# Designing a nanobody against a Victivallales tail terminator

The target is the tail terminator from Victivallales.

Target sequence: MSAVAIERVLTQWTAEVLGRTVDTDICRGGIPAGKKNFVSVMLGGEIPDSRIGPRTWNLQILGRFVSRDDALEMLDRLAGAVPFYDLETGGVRIVSLVPRGGGEPYPAGGNGALGWNASANFEVSALLTNPDR

Starting nanobody, numbered sequentially along the chain: DVQLVESGGGVVQPGGSLRLSCVASGYSLSSFIVGWYRQAPGKEREKVAHILPSGMTAYADSAKGRFTISRDESKNTVYLQMNSLRPEDTAAYYCRAQNMRLDLDYWGQGTLVTVSS

This is the structural model for those sequences.
């Protein structure tokens, strides 16, 4: 099981929570240049843990919108869907998705010339059963 | 229009079980996020569980391990199986169906659950 599989599952989850379509107005790995009304889901680096059990990553859900109100709407929809526990789909078992910051829209391009960003950040814990390499 | 009718509430002793049903008419629930919410007297309404169009489920911490949300598409019905009920689960339980693409948001009228000896 790879971090890519976790990111794909969480991108589909986010798309359903926000009423969006993967590869149309939400994708993995960054917002395309110049796009507004668009969401990106990015699984960050694994958080090191000395314990046996679920492994942990940072996750960022970033949106860019024309208006600040639209950015707030994304955050409100996500807040209504988290935290959650024990999701298994697509060959991935997510033990928990827990908020870890973000939550206020901010201007894109310094002064808002490129619209309004909002970021929701999470800790993802997943149970990995990959064999040793 | 979507109409949601909850049923299955009642009075049960601590440790007991109840199965709530939310039957929809008008639209197929398969394209909706369907959630169960509850409101105890004097408290704010809180989400208990939801099921996404894909079938992905999520639970509040207070429901995890005791409650199960499920969908039967052939009956256009979403269920909440509540096991190991406690007095603090006493509340009015509401079904909510949202279609985020169509900006639709419907609530049922609720069903009462009372957990007492």

All structures and outcomes here come from computational predictions of the binding interface, not from measurements.

## The CDRs around the target's Trp13 helix and adjoining loop

Round 1 tries p.Met56Val in CDR2, where the binder's methionine rests against target Gln12, Trp13, Leu87 and Thr89. Is this replacement likely to harm binding?

Result: Yes, it is predicted to be far worse than the starting design, our baseline. No reliable pose emerges, perhaps because valine is too short to bridge the target's helix and strand.

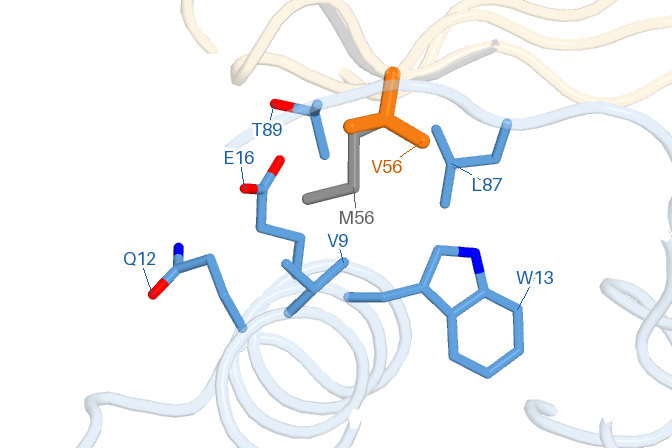
The p.Met56Val variant is overlaid on the baseline pose, with the old side chain gray, the new one orange and target residues, including Gln12, Trp13, Leu87 and Thr89, blue. Throughout, dashed lines are the polar contacts of just the one model drawn; only those that persist from model to model count as bonds in the text.

Round 2 makes p.Ser54Asn in CDR2. The serine hydrogen-bonds to target Glu16 through both backbone and side chain. True or false: the variant would outperform the baseline.

Result: False, it is expected to underperform badly, and its placement becomes uncertain. Asparagine can donate hydrogen bonds too, but probably lacks the right geometry here.

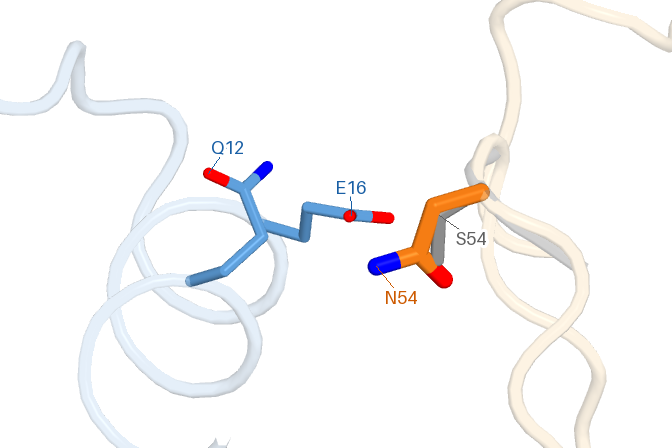
The p.Ser54Asn variant is overlaid on the baseline pose near target Gln12 and Glu16.

Round 3 brings p.Arg101Thr to CDR3. The arginine lies along target Gly19 and Arg20, hydrogen-bonding to the Arg20 backbone and to Thr21. Is predicted binding lower or higher afterward?

Result: Much lower, with no dependable pose. Threonine likely cannot reach these loop partners.

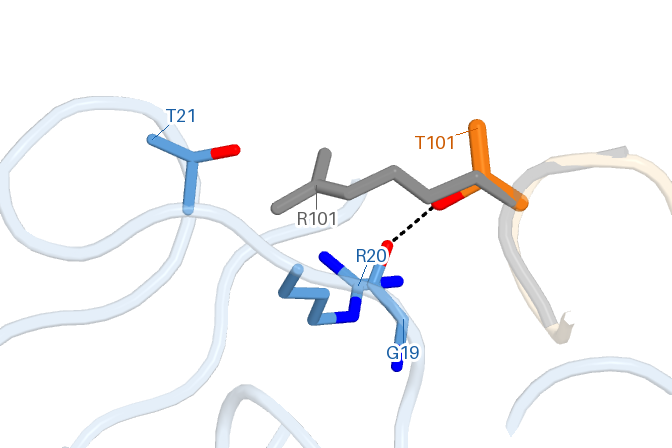
Target Gly19, Arg20 and Thr21 appear beside p.Arg101Thr.

Round 4 tests p.Ile33Val in CDR1, where isoleucine only grazes target Glu16 and Val17. Is modelled binding gained or reduced?

Result: Sharply reduced, and the nanobody cannot be placed with confidence. Such faint contacts do not explain so large a loss.

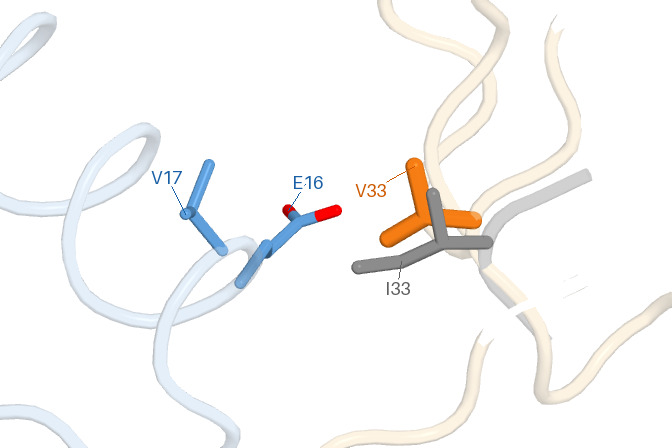
Target Glu16 and Val17 appear beside p.Ile33Val.

Round 5 introduces p.Pro53His in CDR2, at a proline that just brushes target Glu16. Is this likely to harm binding?

Result: Yes, the predicted harm is severe, and no clear pose remains. Proline's rigid ring may shape the loop so that neighbouring Ser54 meets the target.

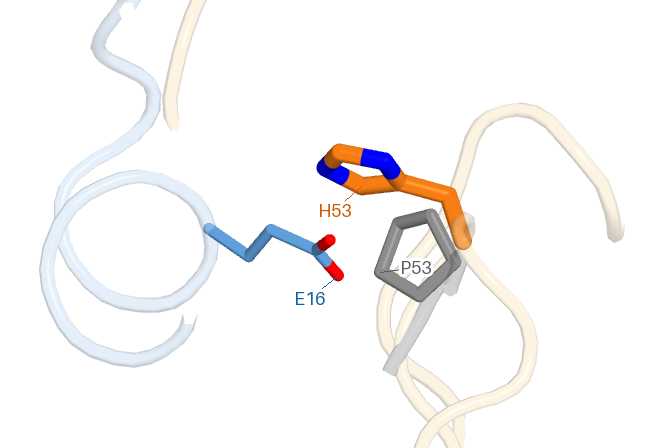
The p.Pro53His replacement is shown with target Glu16.

Round 6 tries p.Pro53Ser at the same light contact with target Glu16. True or false: this variant would beat the baseline.

Result: False, it is predicted to underperform, though less severely than histidine. Its pose is also uncertain, suggesting that a small side chain cannot substitute for the ring.

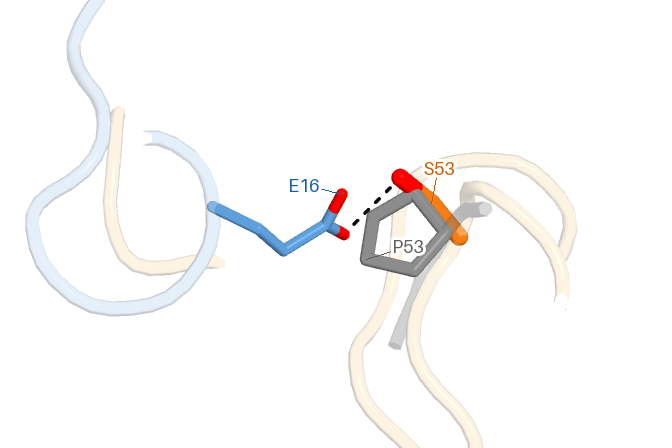
The p.Pro53Ser replacement is shown with target Glu16.

Round 7 makes p.Arg101Phe, replacing the CDR3 arginine that holds target Gly19, Arg20 and Thr21. Is computed binding lower or higher?

Result: Far lower, without a trustworthy pose. Phenylalanine offers bulk but neither charge nor side-chain hydrogen bonds, which probably suits this polar site poorly.

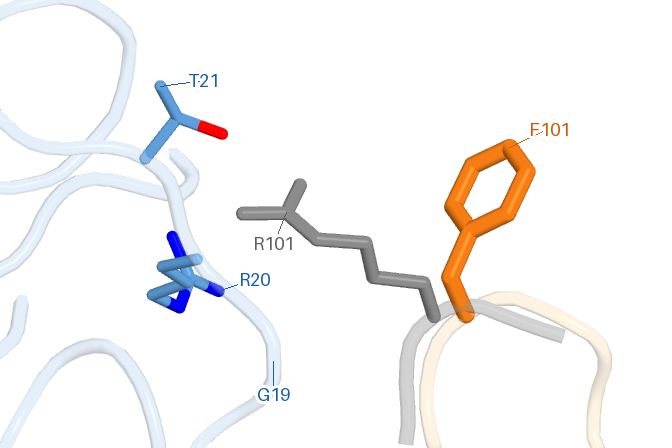
The p.Arg101Phe variant is overlaid on the baseline pose near target Gly19, Arg20 and Thr21.

Round 8 tests p.Pro53Gly on the CDR2 proline that skims target Glu16. Is predicted binding gained or reduced?

Result: Greatly reduced, and the pose is unresolved. Glycine is highly flexible, which fits the idea that this loop needs proline's restraint.

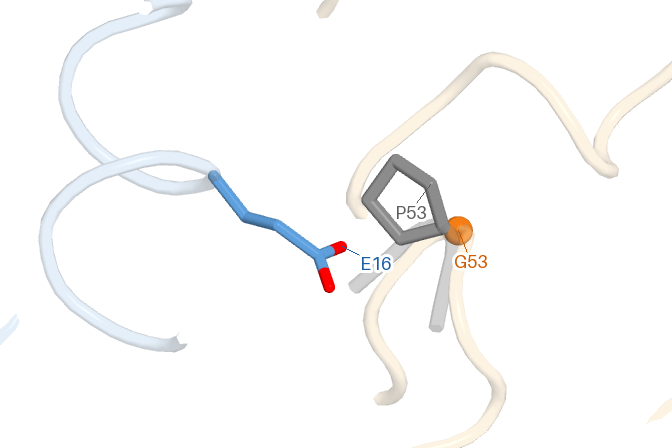
The p.Pro53Gly replacement is shown with target Glu16.

Round 9 introduces p.Leu52Tyr in CDR2, where leucine sits against target Trp13 and Glu16. Is this likely to harm binding?

Result: No, a large benefit is predicted, and this variant becomes the baseline. Tyr52 keeps both contacts and adds a hydrogen bond to Trp13. Elsewhere, binder Lys47 gains a hydrogen bond to the target's Val82 backbone, while binder Ala58 and Tyr59 meet target Leu87 and Asp86, respectively. A ring with a polar tip seems to suit this helix and may help seat the neighbouring residues.

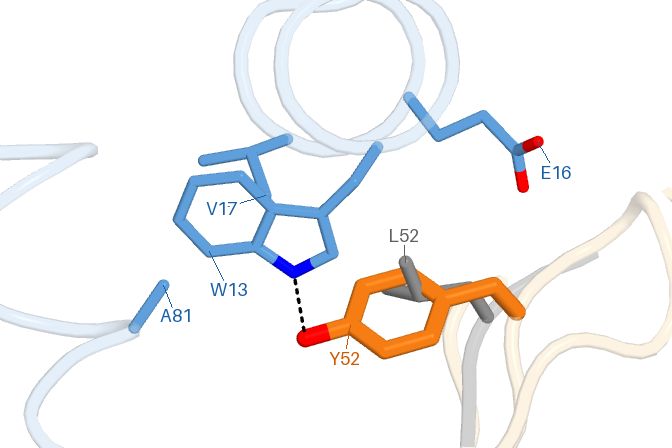
Target Trp13, Glu16, Val17 and Ala81 appear around p.Leu52Tyr.

Round 10 makes p.Gln98Glu at a CDR3 glutamine with no lasting target contact. True or false: the variant would outperform the new baseline.

Result: False, it is expected to fall far behind. Glu98 makes no steady contact either, but binder Met100 trades target Val17 for Leu18 and loses its backbone hydrogen bond to target Arg77. The added charge may act indirectly by rearranging CDR3.

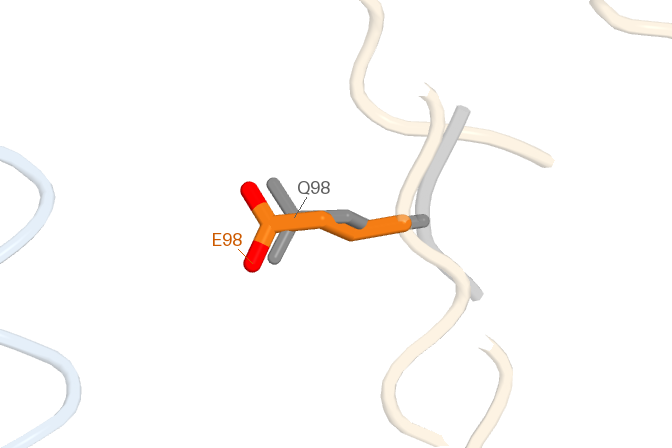
The p.Gln98Glu replacement is shown with no target residue near enough to draw.

Round 11 tries p.Tyr52Ser in CDR2. The tyrosine contacts target Trp13 and Glu16 and hydrogen-bonds to the former. Is modelled binding lower or higher afterward?

Result: Much lower, with no convincing pose. A hydroxyl alone appears insufficient without the packing surface that tyrosine or leucine supplies.

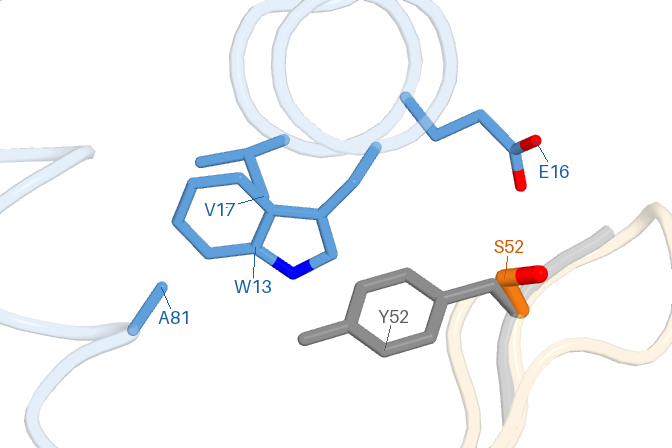
The p.Tyr52Ser variant is overlaid on the baseline pose near target Trp13, Glu16, Val17 and Ala81.

## The target's Phe84 strand and Arg20 loop

Round 12 tests p.Ala58Val in CDR2, where alanine touches target Phe84 and Leu87. Is predicted binding gained or reduced?

Result: Gained, and Val58 joins Tyr52 in the baseline. Valine keeps the same partners, and its extra methyl groups probably fill this hydrophobic patch better. The gain comes even though binder Tyr59 no longer rests on target Asp86.

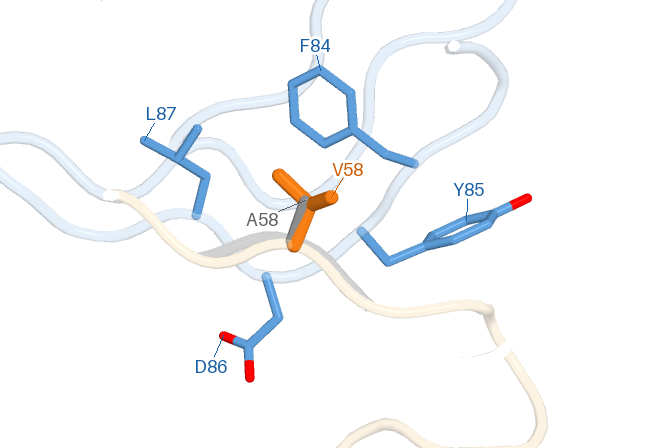
Target Phe84, Tyr85, Asp86 and Leu87 appear beside p.Ala58Val.

Round 13 introduces p.Arg101Ile in CDR3. The arginine now lies against target Gly19 and Arg20 with hydrogen bonds to both backbones and to Thr21. Is the replacement likely to harm binding?

Result: Yes, a large loss is predicted, with no reliable placement. Like threonine and phenylalanine, isoleucine lacks the long reach and multiple hydrogen-bond donors that this loop seems to need.

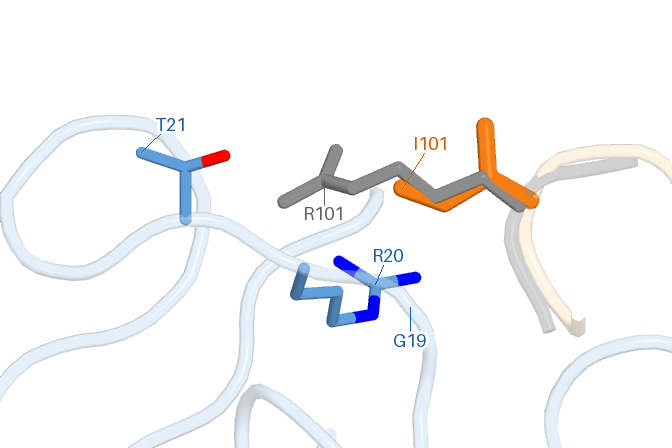
The p.Arg101Ile variant is overlaid on the baseline pose near target Gly19, Arg20 and Thr21.

Round 14 makes p.Val58Leu at the CDR2 valine nestled against target Phe84 and Leu87. True or false: the variant would beat the baseline.

Result: False, it is predicted to do far worse, and its pose is doubtful. The space may fit valine closely, with alanine underfilling it and leucine crowding it.

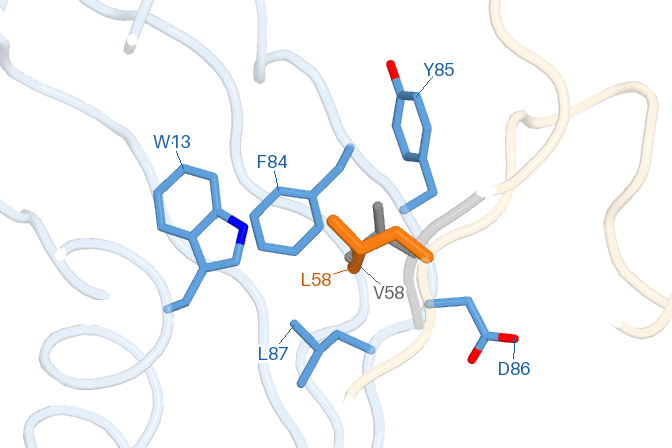
Target Trp13 and Phe84 through Leu87 appear around p.Val58Leu.

Round 15 tries p.Thr57Tyr in CDR2, where threonine makes only glancing contact with target Asp86 and Leu87. Is computed binding lower or higher?

Result: Lower. Tyrosine brushes the same residues just as lightly, so the contacts leave the decline unexplained.

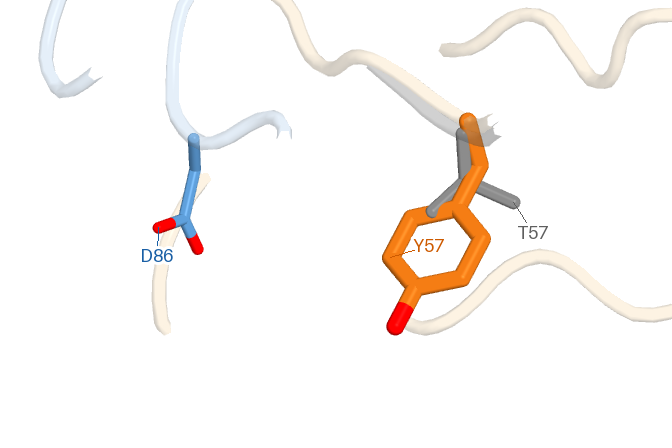
The p.Thr57Tyr replacement is shown with target Asp86.

Round 16 tests p.Thr57Gly on that same threonine, at the fringe of target Asp86 and Leu87. Is predicted binding gained or reduced?

Result: Strongly reduced, with no settled pose. Threonine's branched side chain may support an extended backbone between binder Met56 and Val58, something tyrosine might do less well and glycine poorly.

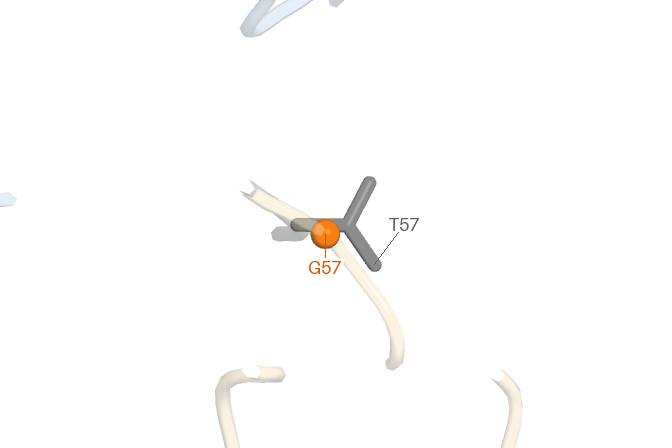
The p.Thr57Gly variant is overlaid on the baseline pose, with no target residue near enough to draw.

## The helix surfaces at target Arg77 and Glu16

Round 17 introduces p.Met100Trp in CDR3. The methionine leans on target Val17 and Arg77, and its backbone hydrogen-bonds to Arg77. Is this likely to harm binding?

Result: Yes, the predicted harm is large. Trp100 still touches Arg77 but loses that hydrogen bond, and it bonds to the Val17 backbone instead of packing there. The nanobody shifts, and its Arg101 stops packing against target Arg20. The bulky ring probably displaces CDR3.

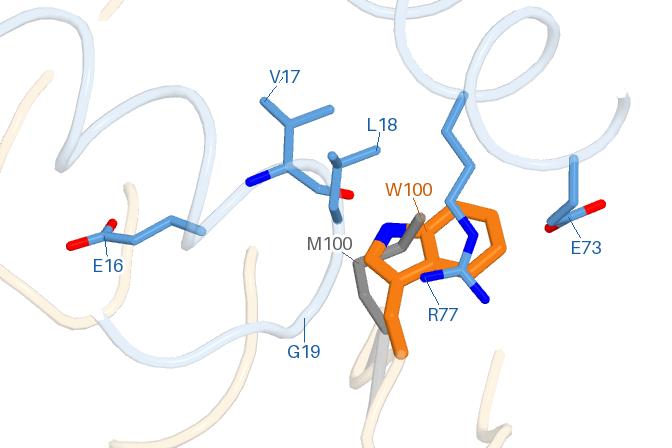
Target Glu16 through Gly19, Glu73 and Arg77 appear around p.Met100Trp.

Round 18 makes p.Ser54Ala at the CDR2 serine whose backbone and hydroxyl bond to target Glu16. True or false: the variant would outperform the baseline.

Result: False, it is expected to be far weaker and cannot be positioned reliably. Together with the asparagine result, this suggests that Glu16 needs a small partner carrying a hydroxyl.

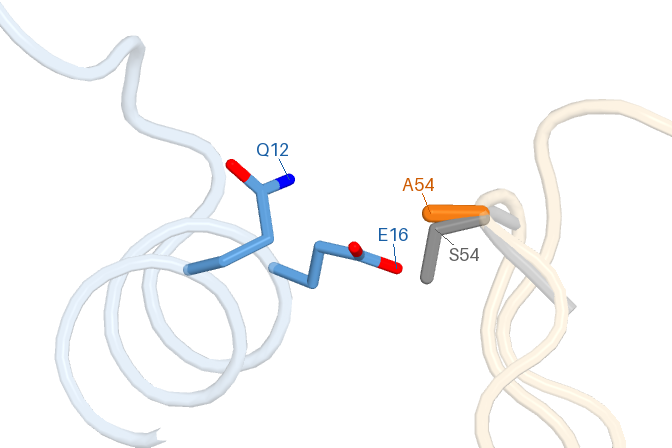
The p.Ser54Ala variant is overlaid on the baseline pose near target Gln12 and Glu16.

## The whole interface

The best design is p.Leu52Tyr/p.Ala58Val. It has a confidently modelled interface and is predicted to bind far better than the starting nanobody.

Final sequence: DVQLVESGGGVVQPGGSLRLSCVASGYSLSSFIVGWYRQAPGKEREKVAHIYPSGMTVYADSAKGRFTISRDESKNTVYLQMNSLRPEDTAAYYCRAQNMRLDLDYWGQGTLVTVSS

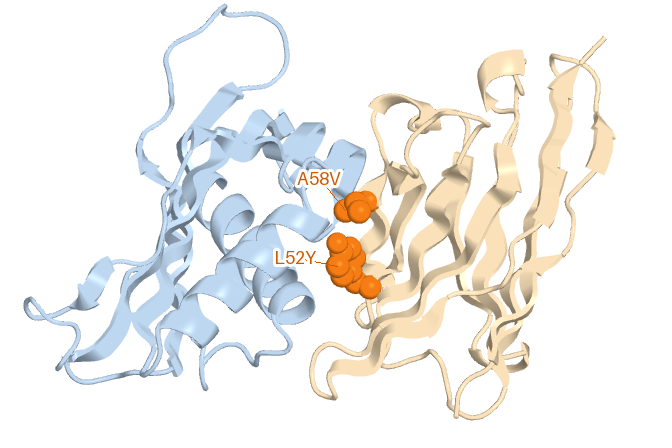
The final complex shows the target in pale blue and the binder in pale orange, with side chains that differ from the start as orange spheres.

Against the target's Trp13 helix and nearby strand, the predictions favor a closely fitted CDR2. Binder Tyr52 supplies a ring and a hydrogen bond to target Trp13, and binder Ser54 offers a compact hydroxyl to target Glu16. The binder's long, flexible Met56 bridges helix and strand, while its Val58 gives target Phe84 and Leu87 a modestly sized hydrophobic partner.

In CDR3, they favor flexible Met100 against target Val17 and Arg77, and Arg101 for hydrogen bonds to the target's Gly19 to Thr21 loop. Other modelled contacts are untested by replacement: binder Lys47 bonds to the backbones of target Gly80 and Val82, and binder Tyr59, Asp61 and Lys64 engage target Tyr85. Binder Asp103 lies near the like-charged target Glu73, a possible repulsion that is also untested.

The predictions disfavor shortening the side chains at binder positions 52, 56 and 101, losing the hydrogen bonds at 54 or 101, and adding bulk beyond valine at 58 or methionine at 100. They also favor keeping Ile33, Pro53, Thr57 and an uncharged Gln98, which touch the target little or not at all but may hold the binding loops in shape.